# Fitting a nanobody to 8-oxo-dGTP diphosphatase

A site that mixes aromatic rings, aliphatic side chains and charged groups poses a chemical problem: a binder must cover the nonpolar surface without stranding charges away from water. Here that site belonged to 8-oxo-dGTP diphosphatase from Pseudomonadota, and the binder was a 125-residue nanobody.

Target sequence: MTTKPTEVVVAVAFDKDGRFLMTSRPEGKVYAGYWEFPGGKVEAGETLEEALVREMKEELGVQVTDCREVYSTVFTYPHATVHLHFQHCRLNPEELKCLEGQTYRFCTLEDLPHPILPATEPVLAQVTARK

Starting nanobody: QVQLQESGGGLVQAGGSLRLSCAASGRTDSIYLMGWYRQAPGKEREFVATIDIRGYTNYADSVKGRFTISRDNAKNTVYLQMNSLKPEDTAVYYCAAAEALAIIPGKDFGPLEYWGQGTQVTVSS

The predicted pose of the binder on its target:
């Protein structure tokens, strides 16, 4: 009785000023109104970078570059195991379009939106650290 | 494991009120978010309201000003006070709950971790 992990990429995307992008979860989703990092499921045959580029294009209409993984963790649900890959990347804010009903904000650790997903809040400093 | 039990559904005239309750039992110490979703025949399940353990609430636009969600953390129970009910509110109402660590960023890959069996609310004109 073994479940295969679902691979998920999570974008920690920076603008040229070093602020990171957060998005608010749209109405109708679990934790509607909470702020999170964008991301999604890795599809068959994709690398983690390919999935991140695709997800950012689909959700936000933006081309991301300079992708690299900075942290990963595993969550086990009753029906699935999920492997989250937090990846730094860069984007041009002028390209952003909220294609899934979300809103967005460029943030620093000193200027965060609220509320933030409880799974994200404890790791914010770690996953947003640059160096 | 967490179990959710709804109560308070029924038949009510348009303009009337109902109060739904949902009690959580089992291993409830990890539950962060509780709330209500509803599903009318032939429609997709839709968000109604949520409240987290800190008291932060969210409402669907269609129910703002008419519905109020509240939570008794000592009893692990969430309530939905539904006022000024309309025939369009007719649906099966589902209680749902999520743990703090159960969220897949950017997308929902599965349902909320815990769901009740649903309670029917019927609003007659």
């Amino acid at each position: 009785m073994t479940t295969k992990p679902t691979e998920v990429v999570v974008a920690v995307a920076f603008d040229k000023d070093g602020r990171f992008l957060m998005t608010s979860r749209p109405e109708g989703k679990v934790y509607a109104g909470y702020w999170e990092f964008p991301g999604g499921k890795v599809e068959a045959g994709e690398t983690l970078e390919e999935a991140l580029v695709r997800e950012m294009k689909e959700e936000l209409g933006v081309q991301v570059t300079d992708c690299r993984e900075v942290y990963s963790t595993v969550f086990t649900y009753p029906h699935a195991t999920v492997h989250l890959h937090f990846q730094h990347c860069r984007l041009n804010p002028e390209e952003l379009k909220c294609l899934e009903g979300q809103t967005y904000r460029f943030c620093t650790l000193e200027d965060l939106p609220h509320p933030i997903l409880p799974a994200t809040e404890p790791v914010l400093a770690q996953v947003t650290a640059r160096k | 494991q967490v179990q959710l039990q709804e109560s308070g559904g029924g038949l009510v005239q348009a303009g009337g009120s109902l109060r739904l309750s949902c009690a959580a039992s089992g291993r409830t110490d990890s539950i962060y978010l509780m709330g209500w979703y509803r599903q009318a025949p032939g429609k997709e399940r839709e968000f109604v309201a949520t409240i987290d353990i800190r008291g932060y609430t969210n409402y669907a636009d269609s129910v703002k000003g008419r519905f109020t969600i509240s939570r008794d953390n000592a009893k692990n129970t969430v309530y939905l006070q539904m006022n000024s009910l309309k025939p369009e509110d007719t649906a099966v109402y589902y209680c749902a709950a999520a743990e703090a660590l159960a969220i897949i960023p950017g997308k929902d890959f599965g349902p909320l971790e815990y769901w009740g069996q649903g309670t029917q609310v019927t609003v007659s004109s």

Nothing was measured in a laboratory; every structure and every outcome was a computed prediction. Residues are numbered sequentially along each chain, not by an antibody scheme.

At the start, the nanobody's CDR1 loop lay against target Y31 and P118, and CDR2 met target Y34, P115 and E121. CDR3 reached both nonpolar and charged residues. Each mutant was made from, and compared with, the best nanobody so far, called the template.

## The CDR3 tip and the target's strands

The I103→P, P105→V mutant was predicted to bind more favorably than the starting template. Binder I103 had rested against target Y31 and L117, whereas proline met the strand residues F75 and L84. Binder V105 kept the old contact with target V10 and added V8 and G39. This fit to the strands may have outweighed losses nearby, including the salt bridge from binder K107 to target E55. Both edits entered the template.

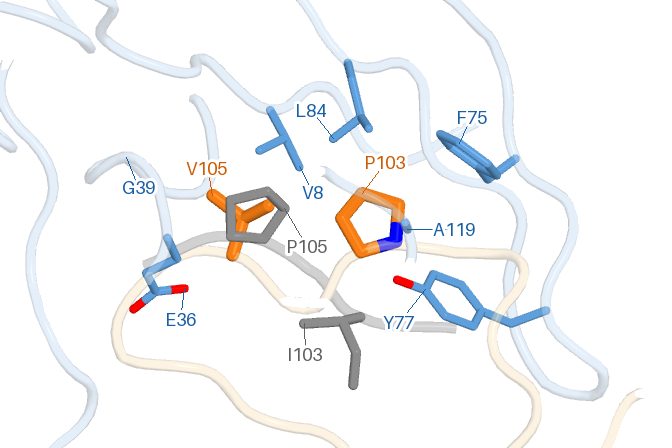
P105→V and I103→P near target V8, G39, F75 and L84, with old side chains gray, new ones orange and target residues blue. These views use one predicted model apiece and draw its polar contacts as dashes; a bond that most other predictions lack is treated as absent in the text.

## The aromatic patch and the charged rim

Together, Y32→I, R54→Y, I104→T and G106→D appeared to impair predicted binding severely. In the template, binder Y32 had covered target Y31, Y34 and P118, R54 had paired with target E121, and I104 had touched target Y31. The mutant could not be placed reliably. An aspartate at 106, near target E36 and E59, may have added repulsion to the loss of those side chains.

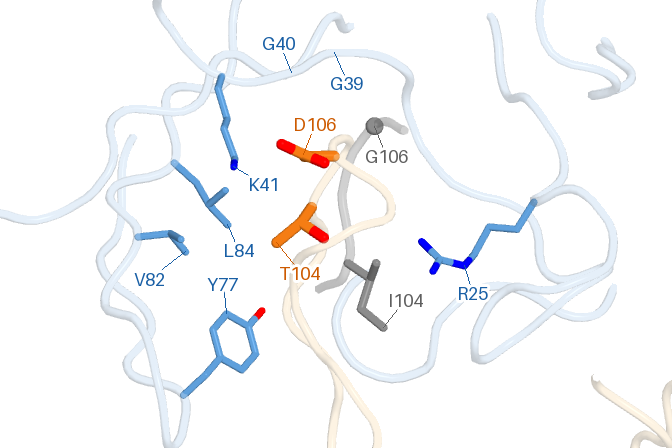
I104→T and G106→D with target R25, G39, K41 and Y77.

The R54→E, G106→N mutant was predicted to behave as a badly compromised binder, with no dependable structure for the complex. Glutamate reversed the charge that had faced target E121, while asparagine added bulk where glycine had skimmed target R25, E36, G39 and E59. Either could have been responsible.

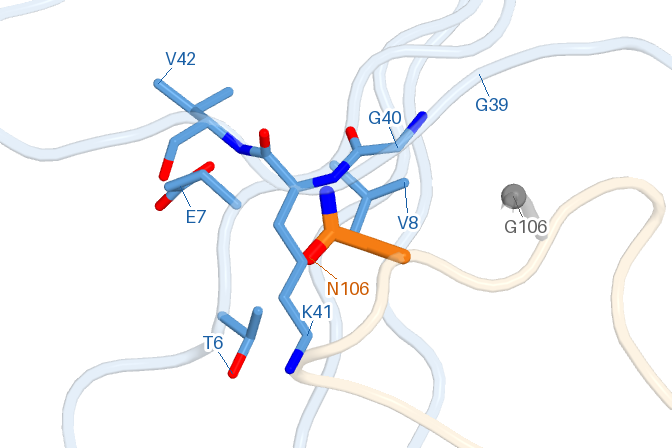
G106→N laid onto the template's pose, near target V8, G39, G40 and K41.

With Y32→W and L33→I, predicted affinity was diminished versus the template. Tryptophan retained target P118 but gave up Y31 and Y34. Isoleucine kept target Y31 and gained Y34, although binder Y56 lost its own contact with that ring. A larger aromatic side chain thus did not guarantee broader contact, and the template stood.

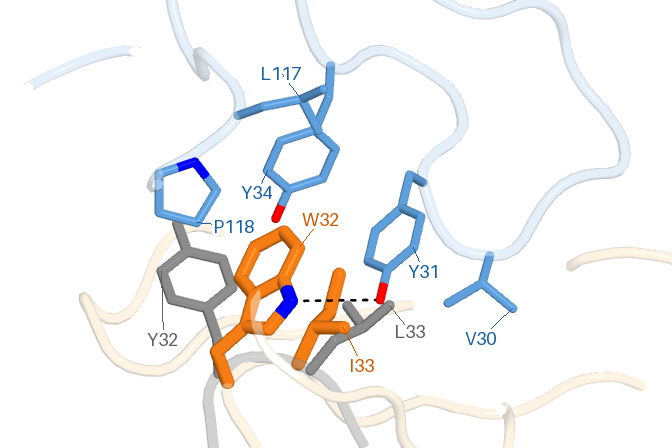
Y32→W and L33→I beside target Y31, Y34 and P118.

## The surface around target F75

The A102→G, P103→L mutant was classified in the prediction as affinity-reducing. Alanine had grazed target Y77 and A119, whereas glycine made no lasting contact. Leucine still met target F75 but exchanged L84 for A119. Both edits gave the backbone more freedom, which may have raised the cost of ordering the loop.

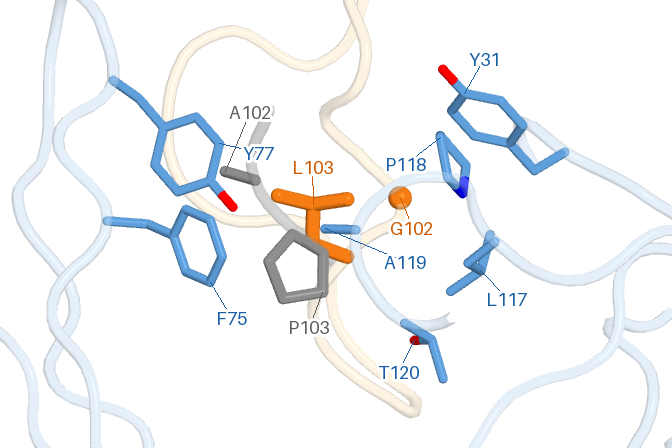
P103→L and A102→G with target F75, Y77 and A119.

## CDR2 and the length of CDR3

The mutant carrying D52→Y, R54→Y, Y56→F and L112→V was computed to bind far less favorably than the template. Binder D52 had hydrogen-bonded to target Y34, Y56 had lain against target Y34 and P115, and L112 had touched target V30. No trustworthy arrangement emerged. Replacing both D52 and the salt-bridging R54 with bulky rings plausibly disrupted CDR2's polar contacts.

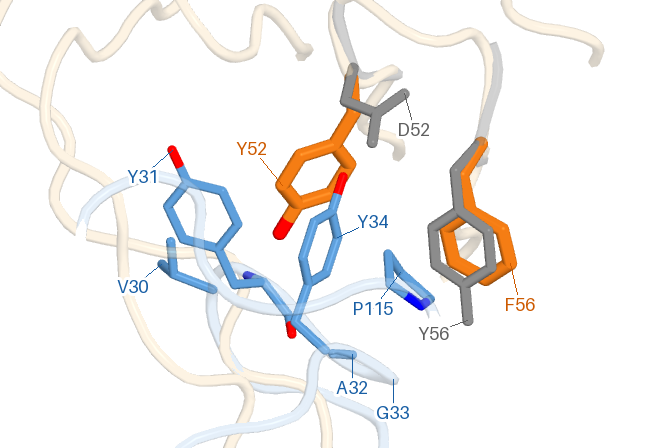
Y56→F and D52→Y laid onto the template's pose, near target A32, Y34 and P115.

The edits Y32→F, G106→H, D108→N and L112→N appeared to impair modelled binding. Phenylalanine kept target Y31 and P118 but lost Y34, against which binder D52 and Y56 also stopped packing. Binder N108 lost target K41, and N112 left target V30 for a faint contact with H79. Histidine preserved glycine's light contacts, so a side chain at 106 could at least be accommodated.

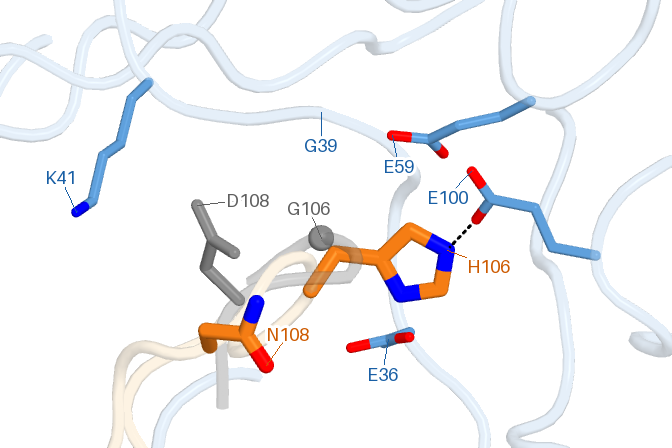
G106→H and D108→N among target E36, G39, K41 and E59.

For I104→D with F109→D, computed affinity fell below that of the template, and the mutant's placement was uncertain. Binder I104 had leaned on target Y31, while F109 had no regular partner. The charge at 104 was therefore the likelier cause, since a carboxylate is costly to strip of water against an aromatic face.

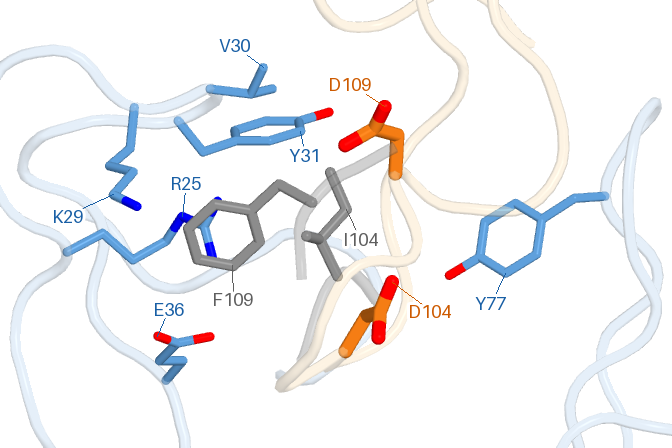
I104→D and F109→D laid onto the template's pose, with target R25, K29, Y31 and E36.

The combination of L33→T, Y56→F, F109→V and Y114→F was predicted to be strongly affinity-reducing. Binder L33 had contacted target Y31, and Y56 target Y34 and P115; F109 had been unengaged, and Y114 had only brushed target P78. With no reliable structure of the mutant, the contacts did not explain so large a loss.

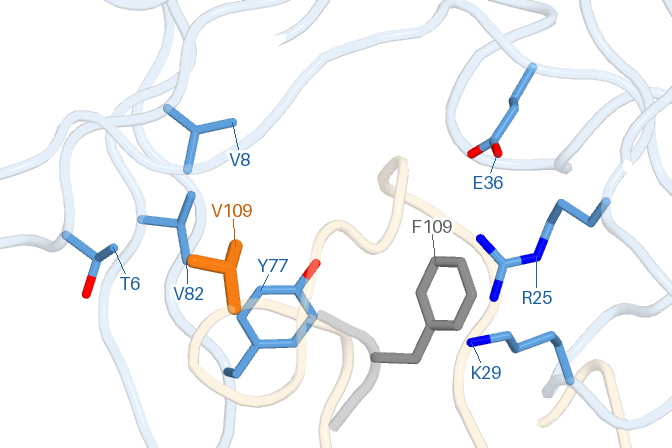
F109→V laid onto the template's pose, near target V8, R25, K29 and Y77.

The Y56→G, P103→F mutant was expected to bind much less favorably than the template and found no convincing orientation. Glycine removed the side chain that had covered target Y34 and P115. Phenylalanine may also have crowded the space proline had occupied beside target F75 and L84.

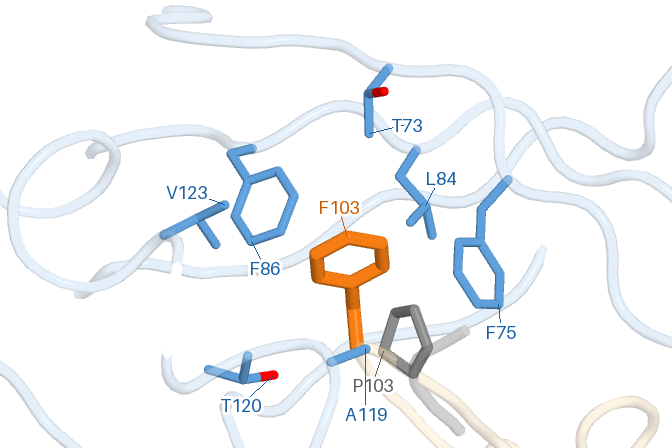
P103→F with target F75, L84, F86 and A119.

Together, Y56→R, N58→S, L101→H and F109→D appeared to improve predicted binding greatly. Arginine retained target Y34 and P115. Serine hydrogen-bonded to the backbone of target Y31 as well as A32, and histidine firmed up leucine's slight contact with target F75. Unlike the idle phenylalanine, binder D109 formed a salt bridge with target R25 and lay against K29 and V30.

The nanobody also shifted. Its Y32 gained a hydrogen bond to target Y34, its framework F47 met target K29 and V30, and its R54 lost the bridge to target E121. No single edit could be credited, and all four entered the template.

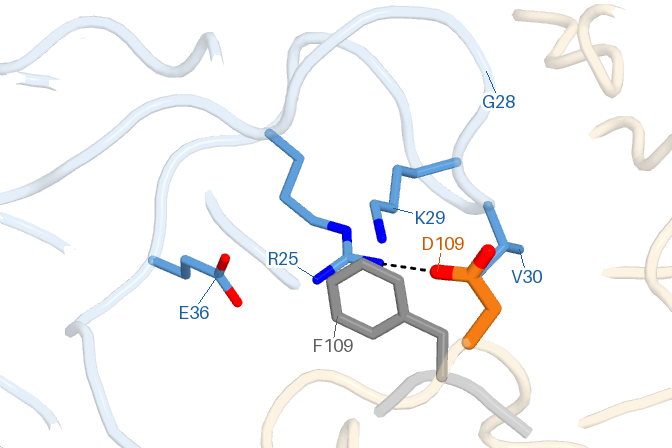
F109→D beside target R25, K29 and V30.

The G110→D, L112→M mutant was predicted to behave as an improved binder. Aspartate grazed target V30 and Y77 where glycine had no steady partner, and methionine kept only Y77 of leucine's light contacts with target Y77 and P78. The benefit may have been indirect: binder V105 traded target V82 for V8 and G39, and the backbone of binder K107 gained a hydrogen bond to target R25. Both edits were carried forward.

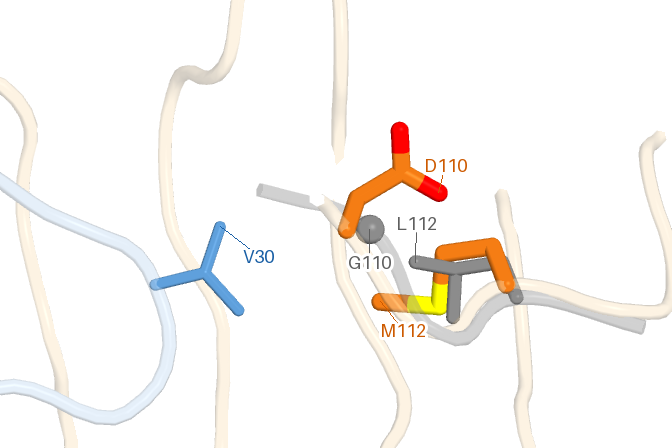
L112→M and G110→D with target V30.

## The nonpolar center of the interface

With A100→Y and I104→Q, expected affinity was sharply diminished versus the template. Binder A100 had shared a backbone hydrogen bond with target A119; tyrosine instead rested on P118. Binder I104 had by then nestled among target R25, V30, Y31 and L117. Glutamine kept only L117 of these, while hydrogen-bonding to target E36 and the F37 backbone. The new bonds apparently did not repay what was lost.

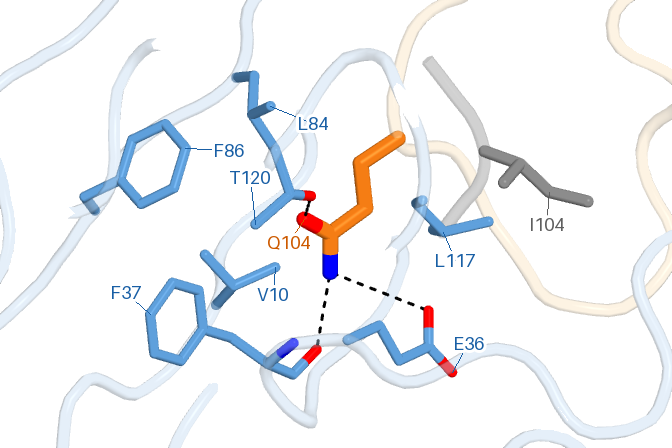
I104→Q among target E36, F37 and L117.

The mutant with Y32→M, H101→R, A102→I and I104→T was classed in the prediction as severely affinity-reducing, and its position was unresolved. Binder H101 and A102 had both adjoined target F75, where larger side chains may have fitted poorly. Methionine could not reproduce tyrosine's hydrogen bond to target Y34, and threonine made position 104 smaller and more polar.

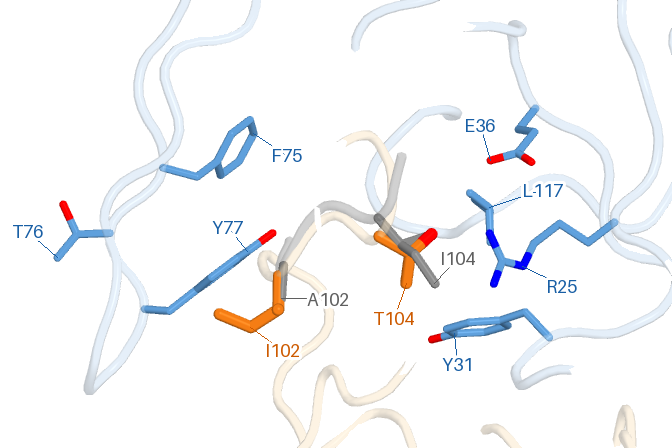
I104→T and A102→I with target R25, Y31, F75 and L117.

The R56→Y, P103→I mutant was predicted to bind far less favorably than the template. Both edits restored starting residues. Tyrosine still covered target Y34 and P115, and isoleucine touched target F75, Y77 and L84, but the backbone hydrogen bond from position 103 to target Y77 disappeared. Binder Y32 lost its bond to target Y34, and binder H101 and A102 left target F75. The template's residues may therefore have helped position their neighbors.

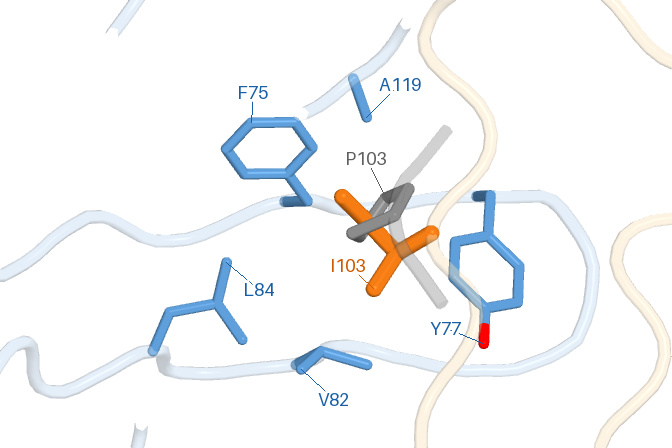
P103→I beside target F75, Y77 and L84.

## The whole interface

The best design combined I103→P, P105→V, Y56→R, N58→S, L101→H, F109→D, G110→D and L112→M. Its interface was modelled with confidence, and its predicted binding was far better than that of the starting nanobody.

Final sequence: QVQLQESGGGLVQAGGSLRLSCAASGRTDSIYLMGWYRQAPGKEREFVATIDIRGRTSYADSVKGRFTISRDNAKNTVYLQMNSLKPEDTAVYYCAAAEAHAPIVGKDDDPMEYWGQGTQVTVSS

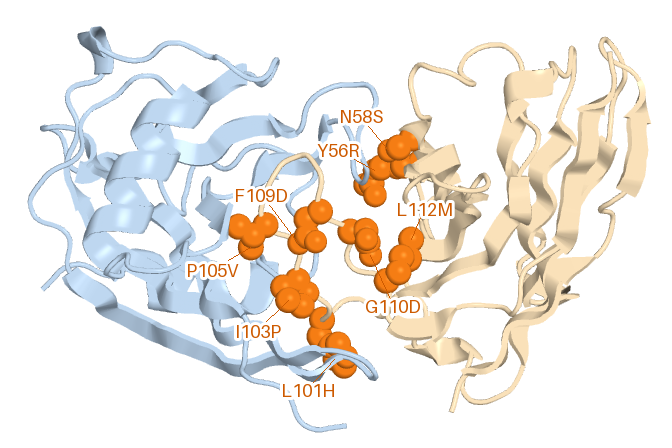
The final complex, with the target pale blue, the binder pale orange and side chains that differ from the start as orange spheres.

The predictions favored a compact, nonpolar CDR3 tip: a small A102 and rigid P103 against target F75, an aliphatic I104 beside target Y31 and L117, and V105 against target V8 and V10. Around target Y34, they favored hydrogen-bonding side chains at binder 32 and 52, a long arginine at 56, and a small polar residue at 58 to reach the backbone of target A32. Binder F47 covered the target's G28 to V30 loop, while binder K64 and D108 paired with target E27 and K29, respectively. Binder D109 belonged to a favored combination, although its salt bridge was absent from the final model.

The predictions disfavored mutants with polar residues at 104, larger residues at 103, or replacements for Y32 or G106. Because every mutant carried several edits, these preferences remained inferences from combinations.